Interviewer: How does a nanobody grip a site where exposed hydrophobic side chains sit beside acidic ones and a stretch of open backbone? That is the problem posed by this YolD-like family protein from Staphylococcus cohnii.

The target sequence is: MERPILSEDQLNELNDTLVYKMFHDPSLTVSYYKDGYIENVEGIIHKVGDLEECLYIHVEDELRKISLMDIVDIK

The starting nanobody is: QVQLQESGGGLVQAGGSLRLSCAASGYTDSISGTGWYRQAPGKEREFVAAITSRGRTEYADSVKGRFTISRDNAKNTVYLQMNSLKPEDTAVYYCAALTLFFWSERYWGQGTQVTVSS

Predicted complex (target, then binder):
Amino acid sequence: MERPILSEDQLNELNDTLVYKMFHDPSLTVSYYKDGYIENVEGIIHKVGDLEECLYIHVEDELRKISLMDIVDIK
Amino acid sequence: QVQLQESGGGLVQAGGSLRLSCAASGYTDSISGTGWYRQAPGKEREFVAAITSRGRTEYADSVKGRFTISRDNAKNTVYLQMNSLKPEDTAVYYCAALTLFFWSERYWGQGTQVTVSS
Repeated sequence: MERPILSEDQLNELNDTLVYKMFHDPSLTVSYYKDGYIENVEGIIHKVGDLEECLYIHVEDELRKISLMDIVDIK
Repeated sequence: QVQLQESGGGLVQAGGSLRLSCAASGYTDSISGTGWYRQAPGKEREFVAAITSRGRTEYADSVKGRFTISRDNAKNTVYLQMNSLKPEDTAVYYCAALTLFFWSERYWGQGTQVTVSS
């Protein structure tokens, strides 16, 4: 599938969700675009690197890097 | 590069109200959210409330309906209105700010004591 295009409202909602996850309950499920598919990963927020445009999360004791450009949903 | 100063704490009777203020200075345009935490003696610091730069709010279950977080952008100040206070609300209240511009960074105030007597 092609990379999904999120609306401004969807992007704002993702940003708000990310922000308050970092304030409270940093566990999350990230849905992201990878090689024509939407994949899900569950983990704990480590940090967000705006200059690198990525989210770092802990998944089963490993650090996983996900491009912000690929994220389609955060729960 | 962000400094936070809390104010408004004090001693109040149960059932009373207080309004806490968190004034931000420095590089405040980068703040993505501001929140309040509290810590009672011998307990872990716990989340109370947060507000995003877009105005969305979240509250801990223990304070929903009693506390209201708000923001005055002209003053770079976030408020926590605390109503129907209970002795278990007694704690040092800390303001925290989150920036996401370069790296996610968290900045803390020094805290303000709230004591609720029965």

Designer: All structures and binding effects here are computed, with none measured in a laboratory. Numbering is sequential along each chain, without an antibody scheme. The target offers a helix bearing Asp16, Val19, Met22 and Phe23, and a strand and loop from Lys47 to Leu51. The binder's framework and CDR2 meet the helix, while CDR3 spans both regions.

Interviewer: The opening edit is Phe101 to Gly, in CDR3, where the ring only grazes target Leu51. What happens?

Designer: It is predicted to be neutral, so the starting sequence remains the working design. The glycine forms backbone hydrogen bonds with target Asp50 and Leu51, which may offset whatever little the ring contributes.

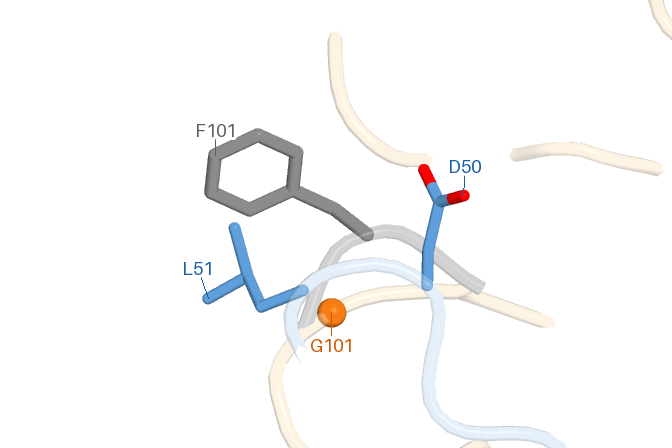
Phe101 to Gly beside target Asp50 and Leu51, with the old side chain gray, the new one orange and target residues blue. These views use one predicted model apiece and draw its polar contacts as dashes; a bond that most other predictions lack is treated as absent in the text.

Interviewer: What about Arg106 to Phe? This CDR3 arginine hydrogen-bonds to the backbone of target Met22.

Designer: Predicted affinity rises, and Phe106 enters the working design. The ring lies against target Met22 and Phe23, and binder Phe101 gains a backbone hydrogen bond to Leu51. Covering that hydrophobic patch is probably worth more than an exposed polar contact.

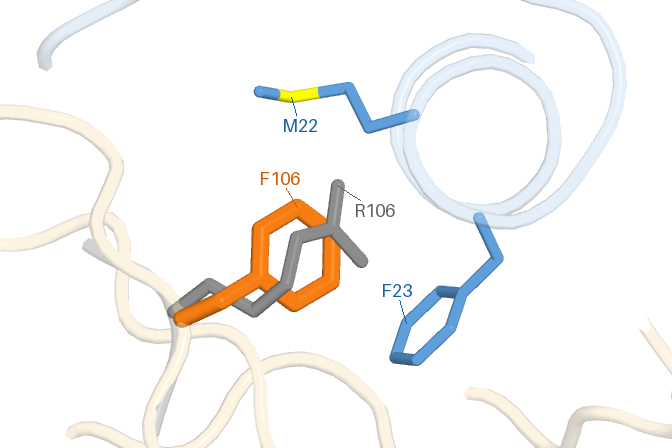
Arg106 to Phe, with target Met22 and Phe23.

Interviewer: Next come Phe102 to Gly and Trp103 to Gly together. These CDR3 rings rest on the target, the first on Leu51 and the second on Lys47, Glu52 and Tyr56.

Designer: The pair is predicted to be beneficial, and both are kept. Gly102 only brushes the target, but Gly103 makes a backbone hydrogen bond with target Gly49. Binder Leu100 and Phe101 trade their backbone bonds to Asp50 and Leu51 for packing on Leu18 and Leu68, respectively. A more flexible loop may settle better, though this round cannot apportion the credit.

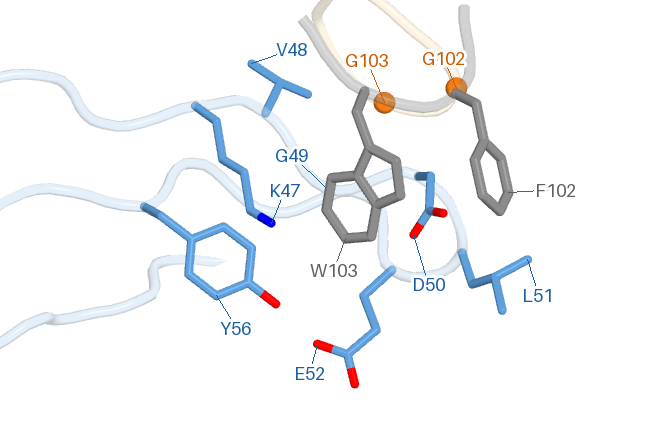
Phe102 to Gly and Trp103 to Gly, with target Lys47 through Glu52 and Tyr56.

Interviewer: And Phe106 to Gly, removing the ring that covers target Met22 and Phe23?

Designer: Predicted binding is much weaker, so Phe106 stays. Glycine makes no lasting contact, and binder Ser104 loses its packing on Met22. Taken with the arginine result, this suggests that the position needs hydrophobic bulk.

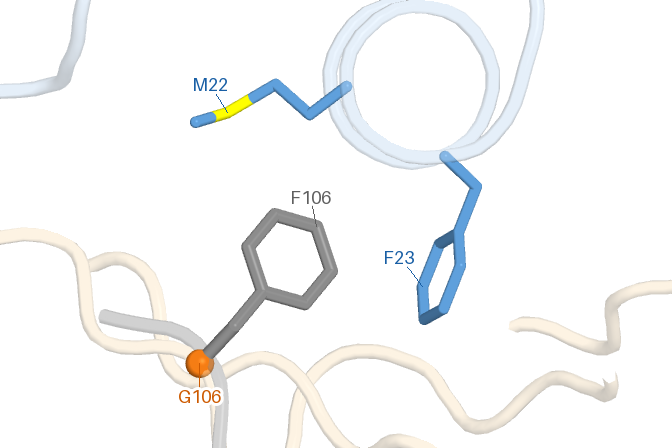
Phe106 to Gly, with target Met22 and Phe23.

Interviewer: Leu98, in CDR3, sits against target Val19, Met22 and Phe23. How does Leu98 to Asp fare?

Designer: It is strongly disfavored by the calculation and is dropped. No reliable binding arrangement emerges, so there are no new contacts to describe. Burying a carboxylate among nonpolar side chains would presumably cost too much lost hydration.

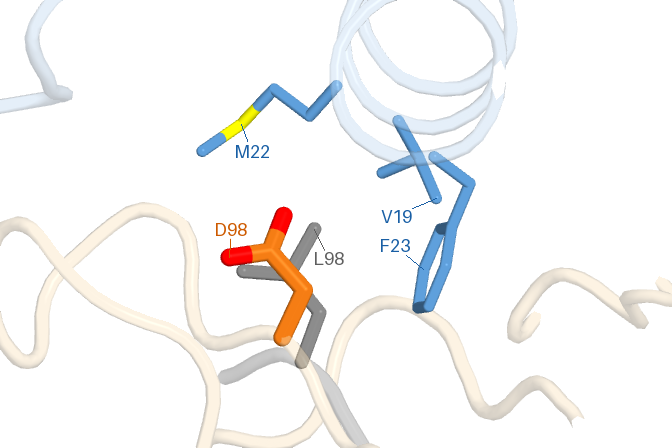
Leu98 to Asp, with target Val19, Met22 and Phe23.

Interviewer: Suppose Leu98 to Gly is combined with Phe106 to Asn. Both original residues touch target Met22 and Phe23, and the leucine also reaches Val19.

Designer: Predicted affinity falls sharply, and neither edit is kept. The placement of the nanobody becomes uncertain. Together they probably strip too much nonpolar surface from the patch, but their separate shares are unknown.

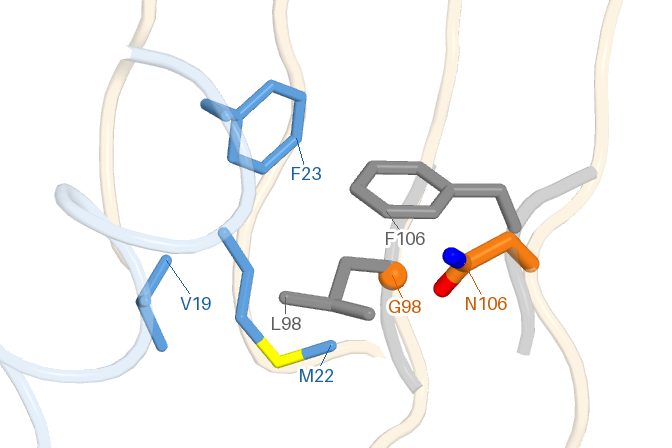
Leu98 to Gly and Phe106 to Asn, laid onto the earlier design's pose, with target Val19, Met22 and Phe23.

Interviewer: Binder Leu100, also in CDR3, contacts target Leu18 and Val48. What does Leu100 to Phe do?

Designer: Predicted affinity is lower, so leucine remains. The ring keeps those partners and adds Val19 and Met22, but binder Phe101 comes away from target Leu68. The larger residue may displace its neighbor, so touching more residues need not mean fitting better.

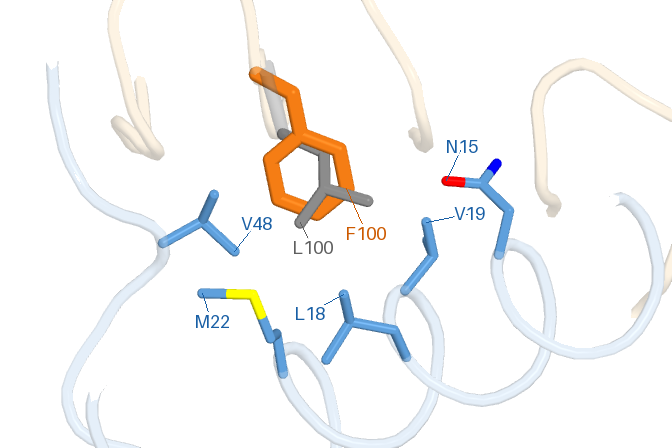
Leu100 to Phe, with target Asn15, Leu18, Val19, Met22 and Val48.

Interviewer: Back at the leucine facing target Val19, Met22 and Phe23, what about Leu98 to Ser?

Designer: That is predicted to be highly deleterious and is discarded, again with no dependable pose. Serine is uncharged, so charge alone cannot account for the results here. What every replacement lacks is leucine's hydrophobic side chain, the likelier common cause.

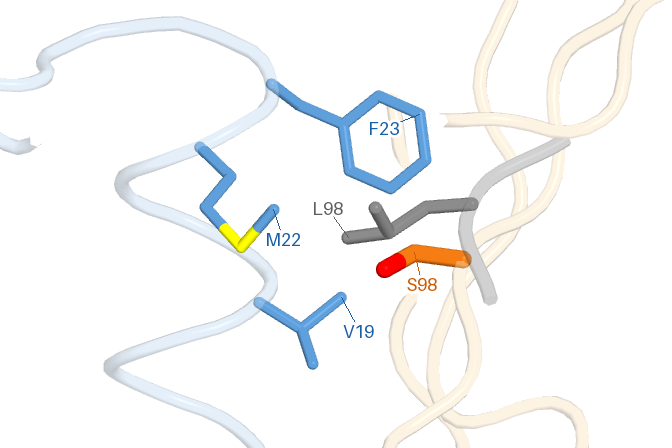
Leu98 to Ser, with target Val19, Met22 and Phe23.

Interviewer: In CDR1, Ser32 just skims target Val19. What comes of Ser32 to Ile?

Designer: Predicted binding is weaker, and serine stays. Isoleucine does pack against Val19, and binder Phe47 gains target Tyr20. However, binder Leu100, Phe101 and Ser104 lose their packing on Leu18, Leu68 and Met22, respectively. The added bulk may shift the nanobody at the expense of CDR3.

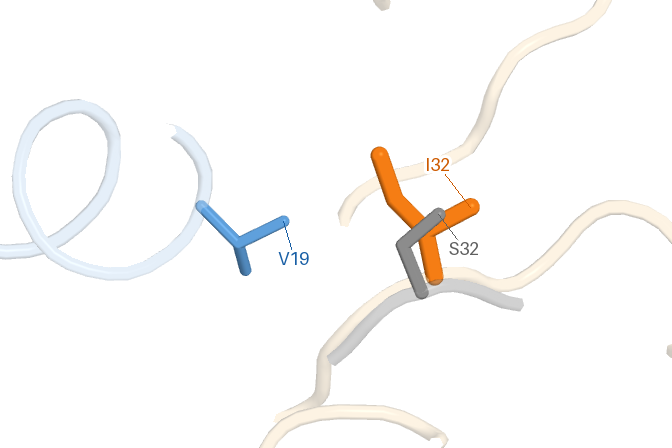
Ser32 to Ile, with target Val19.

Interviewer: Gly35, another CDR1 residue, lightly touches target Phe23. And Gly35 to Ala?

Designer: The edit is predicted to be neutral and is not adopted. The methyl group meets Phe23, while binder Ala50 loses that ring and Ser104 loses Met22. This looks like an even exchange of packing.

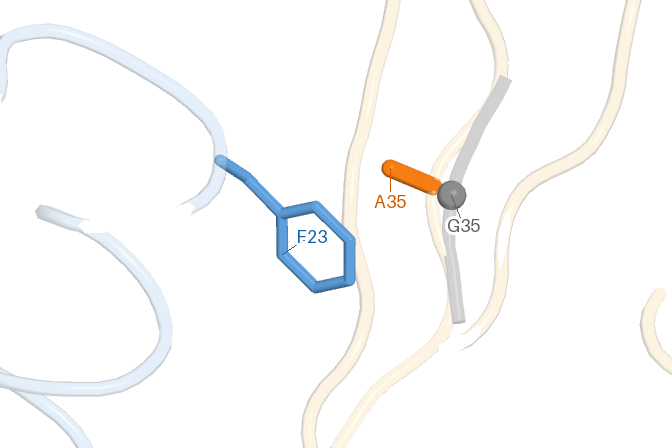
Gly35 to Ala, with target Phe23.

Interviewer: Now take Ala50 to Pro with Gly103 to Lys. The CDR2 alanine contacts target Phe23, and the CDR3 glycine has a backbone bond to target Gly49.

Designer: The calculation disfavors the pair, leaving the working design unchanged. Proline still meets Phe23, but lysine finds no stable partner. Binder Leu100 also loses target Leu18, and Ser104 loses Met22. Either proline's rigidity or the lost backbone bond could be responsible.

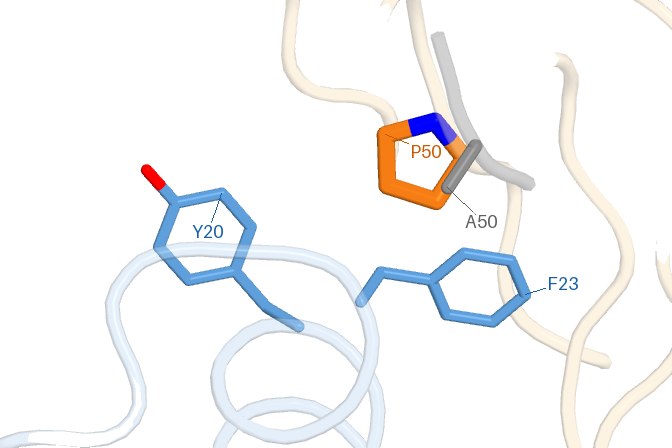
Ala50 to Pro, with target Tyr20 and Phe23.

Interviewer: What of Thr34 to Val, where the CDR1 threonine makes only glancing contact with target Phe23?

Designer: Predicted affinity is about the same, and threonine is retained. Valine is similar in shape and just as peripheral, so swapping a hydroxyl for a methyl seems to matter little.

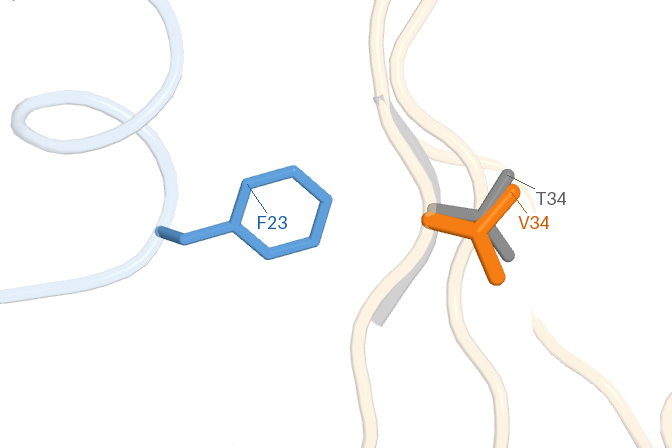
Thr34 to Val, with target Phe23.

Interviewer: Binder Thr52, in CDR2, hydrogen-bonds to target Asp16 and packs against Asp16 and Val19. How does Thr52 to Arg come out?

Designer: Predicted affinity falls, so it is set aside. Arginine keeps the packing, but its hydrogen bond goes to the backbone of Asp16, and binder Arg56 stops packing on that residue. With binder Arg54 and Arg56 already paired with the aspartate, a compact hydroxyl probably suits this space better than another long cation.

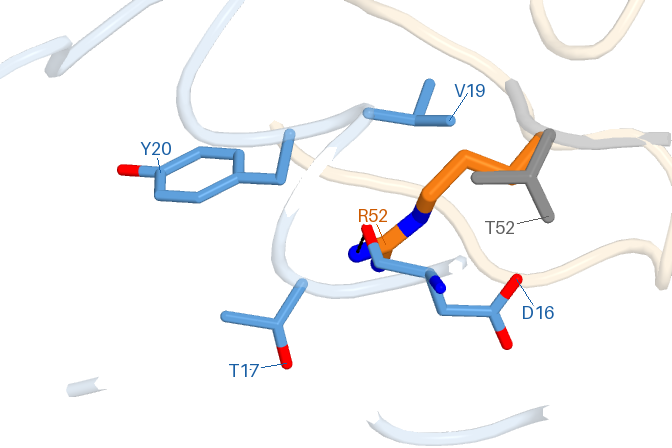
Thr52 to Arg, with target Asp16, Thr17, Val19 and Tyr20.

Interviewer: Then there is Leu100 to Glu, at the position that lies against target Leu18 and Val48.

Designer: Predicted binding is far weaker, and Leu100 stays. Glutamate merely grazes target Asp50, and binder Phe101 loses Leu68. A charge likely suits neither the hydrophobic partners nor the nearby acid. Given the phenylalanine result, both size and nonpolar character appear to count.

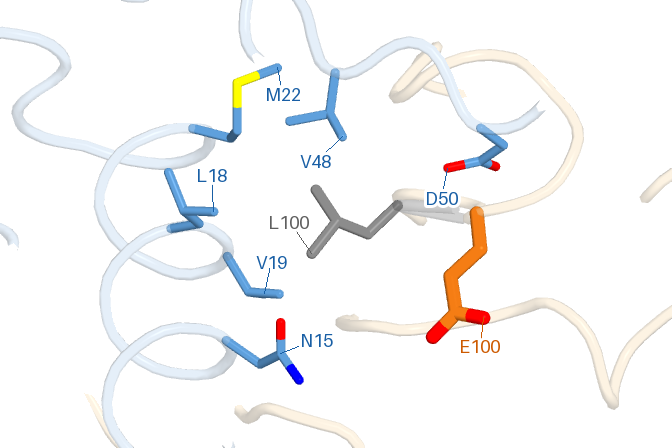
Leu100 to Glu, with target Asn15, Leu18, Val19, Met22, Val48 and Asp50.

Interviewer: And Thr52 to Asp, replacing the residue that bonds to target Asp16 and touches Val19?

Designer: Predicted affinity is much lower, and the edit is rejected. The model offers no trustworthy pose. Repulsion from Asp16 is a plausible cause, although the arginine result indicates that opposite charge alone is not enough.

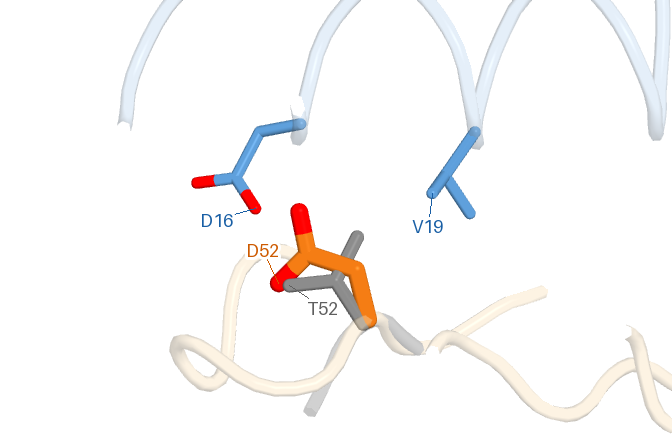
Thr52 to Asp, laid onto the earlier design's pose, with target Asp16 and Val19.

Interviewer: In the working design, binder Phe101 lies against target Asn15 and Leu68. What does Phe101 to Tyr bring?

Designer: It is favored by the calculation and carried forward. Tyrosine keeps Leu68 and hydrogen-bonds to Asn15. Binder Gly103 gains a backbone bond to target Val48, while Ser104 shifts its packing from Met22 and Val48 to Lys47. The hydroxyl probably satisfies a polar neighbor without sacrificing the ring's contact. The earlier, neutral glycine edit came before the loop shifted, when this ring had little to touch.

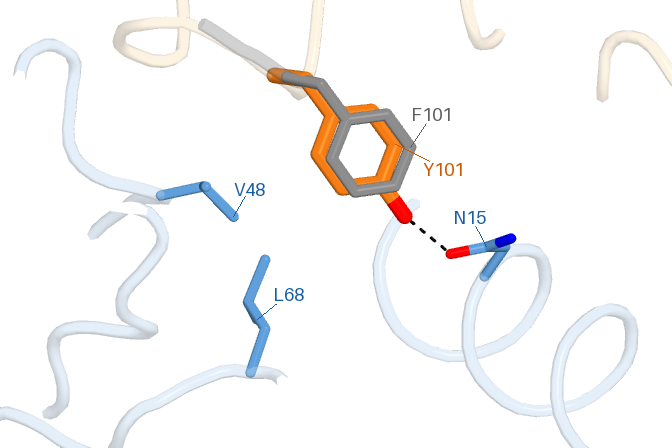
Phe101 to Tyr, with target Asn15, Val48 and Leu68.

Interviewer: What about Gly103 to Trp, restoring the original residue? The glycine has backbone bonds to target Val48 and Gly49.

Designer: That is predicted to be deleterious, so glycine remains. Tryptophan spreads across target Lys47, Val48, Gly49, Glu52, Cys54 and Tyr56, and new contacts form with Tyr20, Asp50 and Leu51. Yet the glycine's backbone bonds disappear, binder Leu100 loses Leu18 and Val48, and Tyr101 loses its bond to Asn15. The bulky ring seems to pull the loop out of a better arrangement.

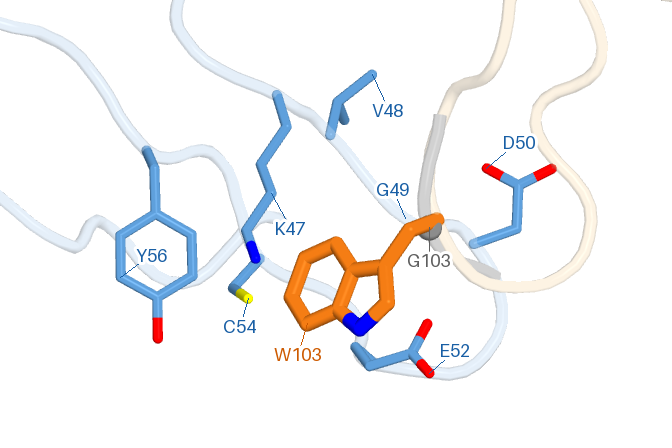
Gly103 to Trp, with target Lys47 through Asp50, Glu52, Cys54 and Tyr56.

Interviewer: Thr99, in CDR3, has no persistent contact with the target. What happens with Thr99 to Ile?

Designer: Predicted binding is essentially unchanged, and the edit is left out. Isoleucine stays clear of the target too. Binder Tyr101 gains packing on target Val48 while Ser104 loses its backbone-to-backbone bond there, changes that may cancel.

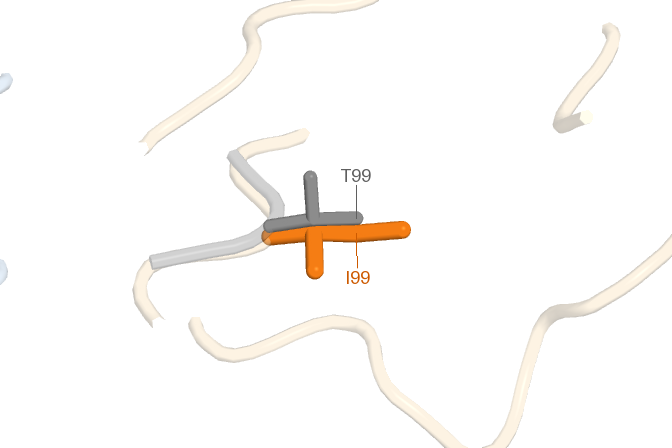
Thr99 to Ile, with no target residue close enough to be drawn.

Interviewer: Which design comes out best overall?

Designer: The one carrying Phe101 to Tyr, Phe102 to Gly, Trp103 to Gly and Arg106 to Phe. Its predicted binding is far stronger than that of the start, and its interface is modelled with confidence.

Its sequence is: QVQLQESGGGLVQAGGSLRLSCAASGYTDSISGTGWYRQAPGKEREFVAAITSRGRTEYADSVKGRFTISRDNAKNTVYLQMNSLKPEDTAVYYCAALTLYGGSEFYWGQGTQVTVSS

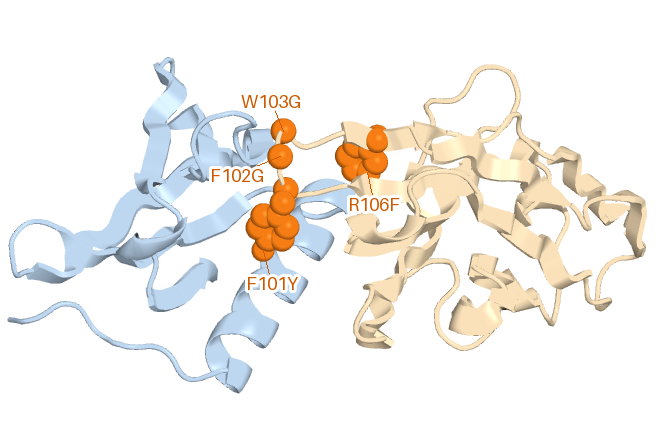
The whole final complex, with the target pale blue, the binder pale orange and side chains that differ from the start as orange spheres.

Interviewer: So what does this target want from a binder?

Designer: The predictions favor hydrophobic cover for target Val19, Met22 and Phe23, supplied by binder Leu98 and Phe106, with framework Tyr37 and Phe47 also around Phe23. They favor leucine at binder position 100 against target Leu18 and Val48, and tyrosine at 101 to reach both Asn15 and Leu68. Glycines at 102 and 103 appear to let Gly103 and Ser104 pair with the target's backbone around Val48. By target Asp16, they favor the small, polar Thr52, beside the salt bridges from binder Arg54 and Arg56, which no edit tests.

They disfavor small or polar replacements at binder position 98, a bare glycine at 106, acids at 52 and 100, and extra bulk at 32, 52, 100 and 103, even where it adds contacts.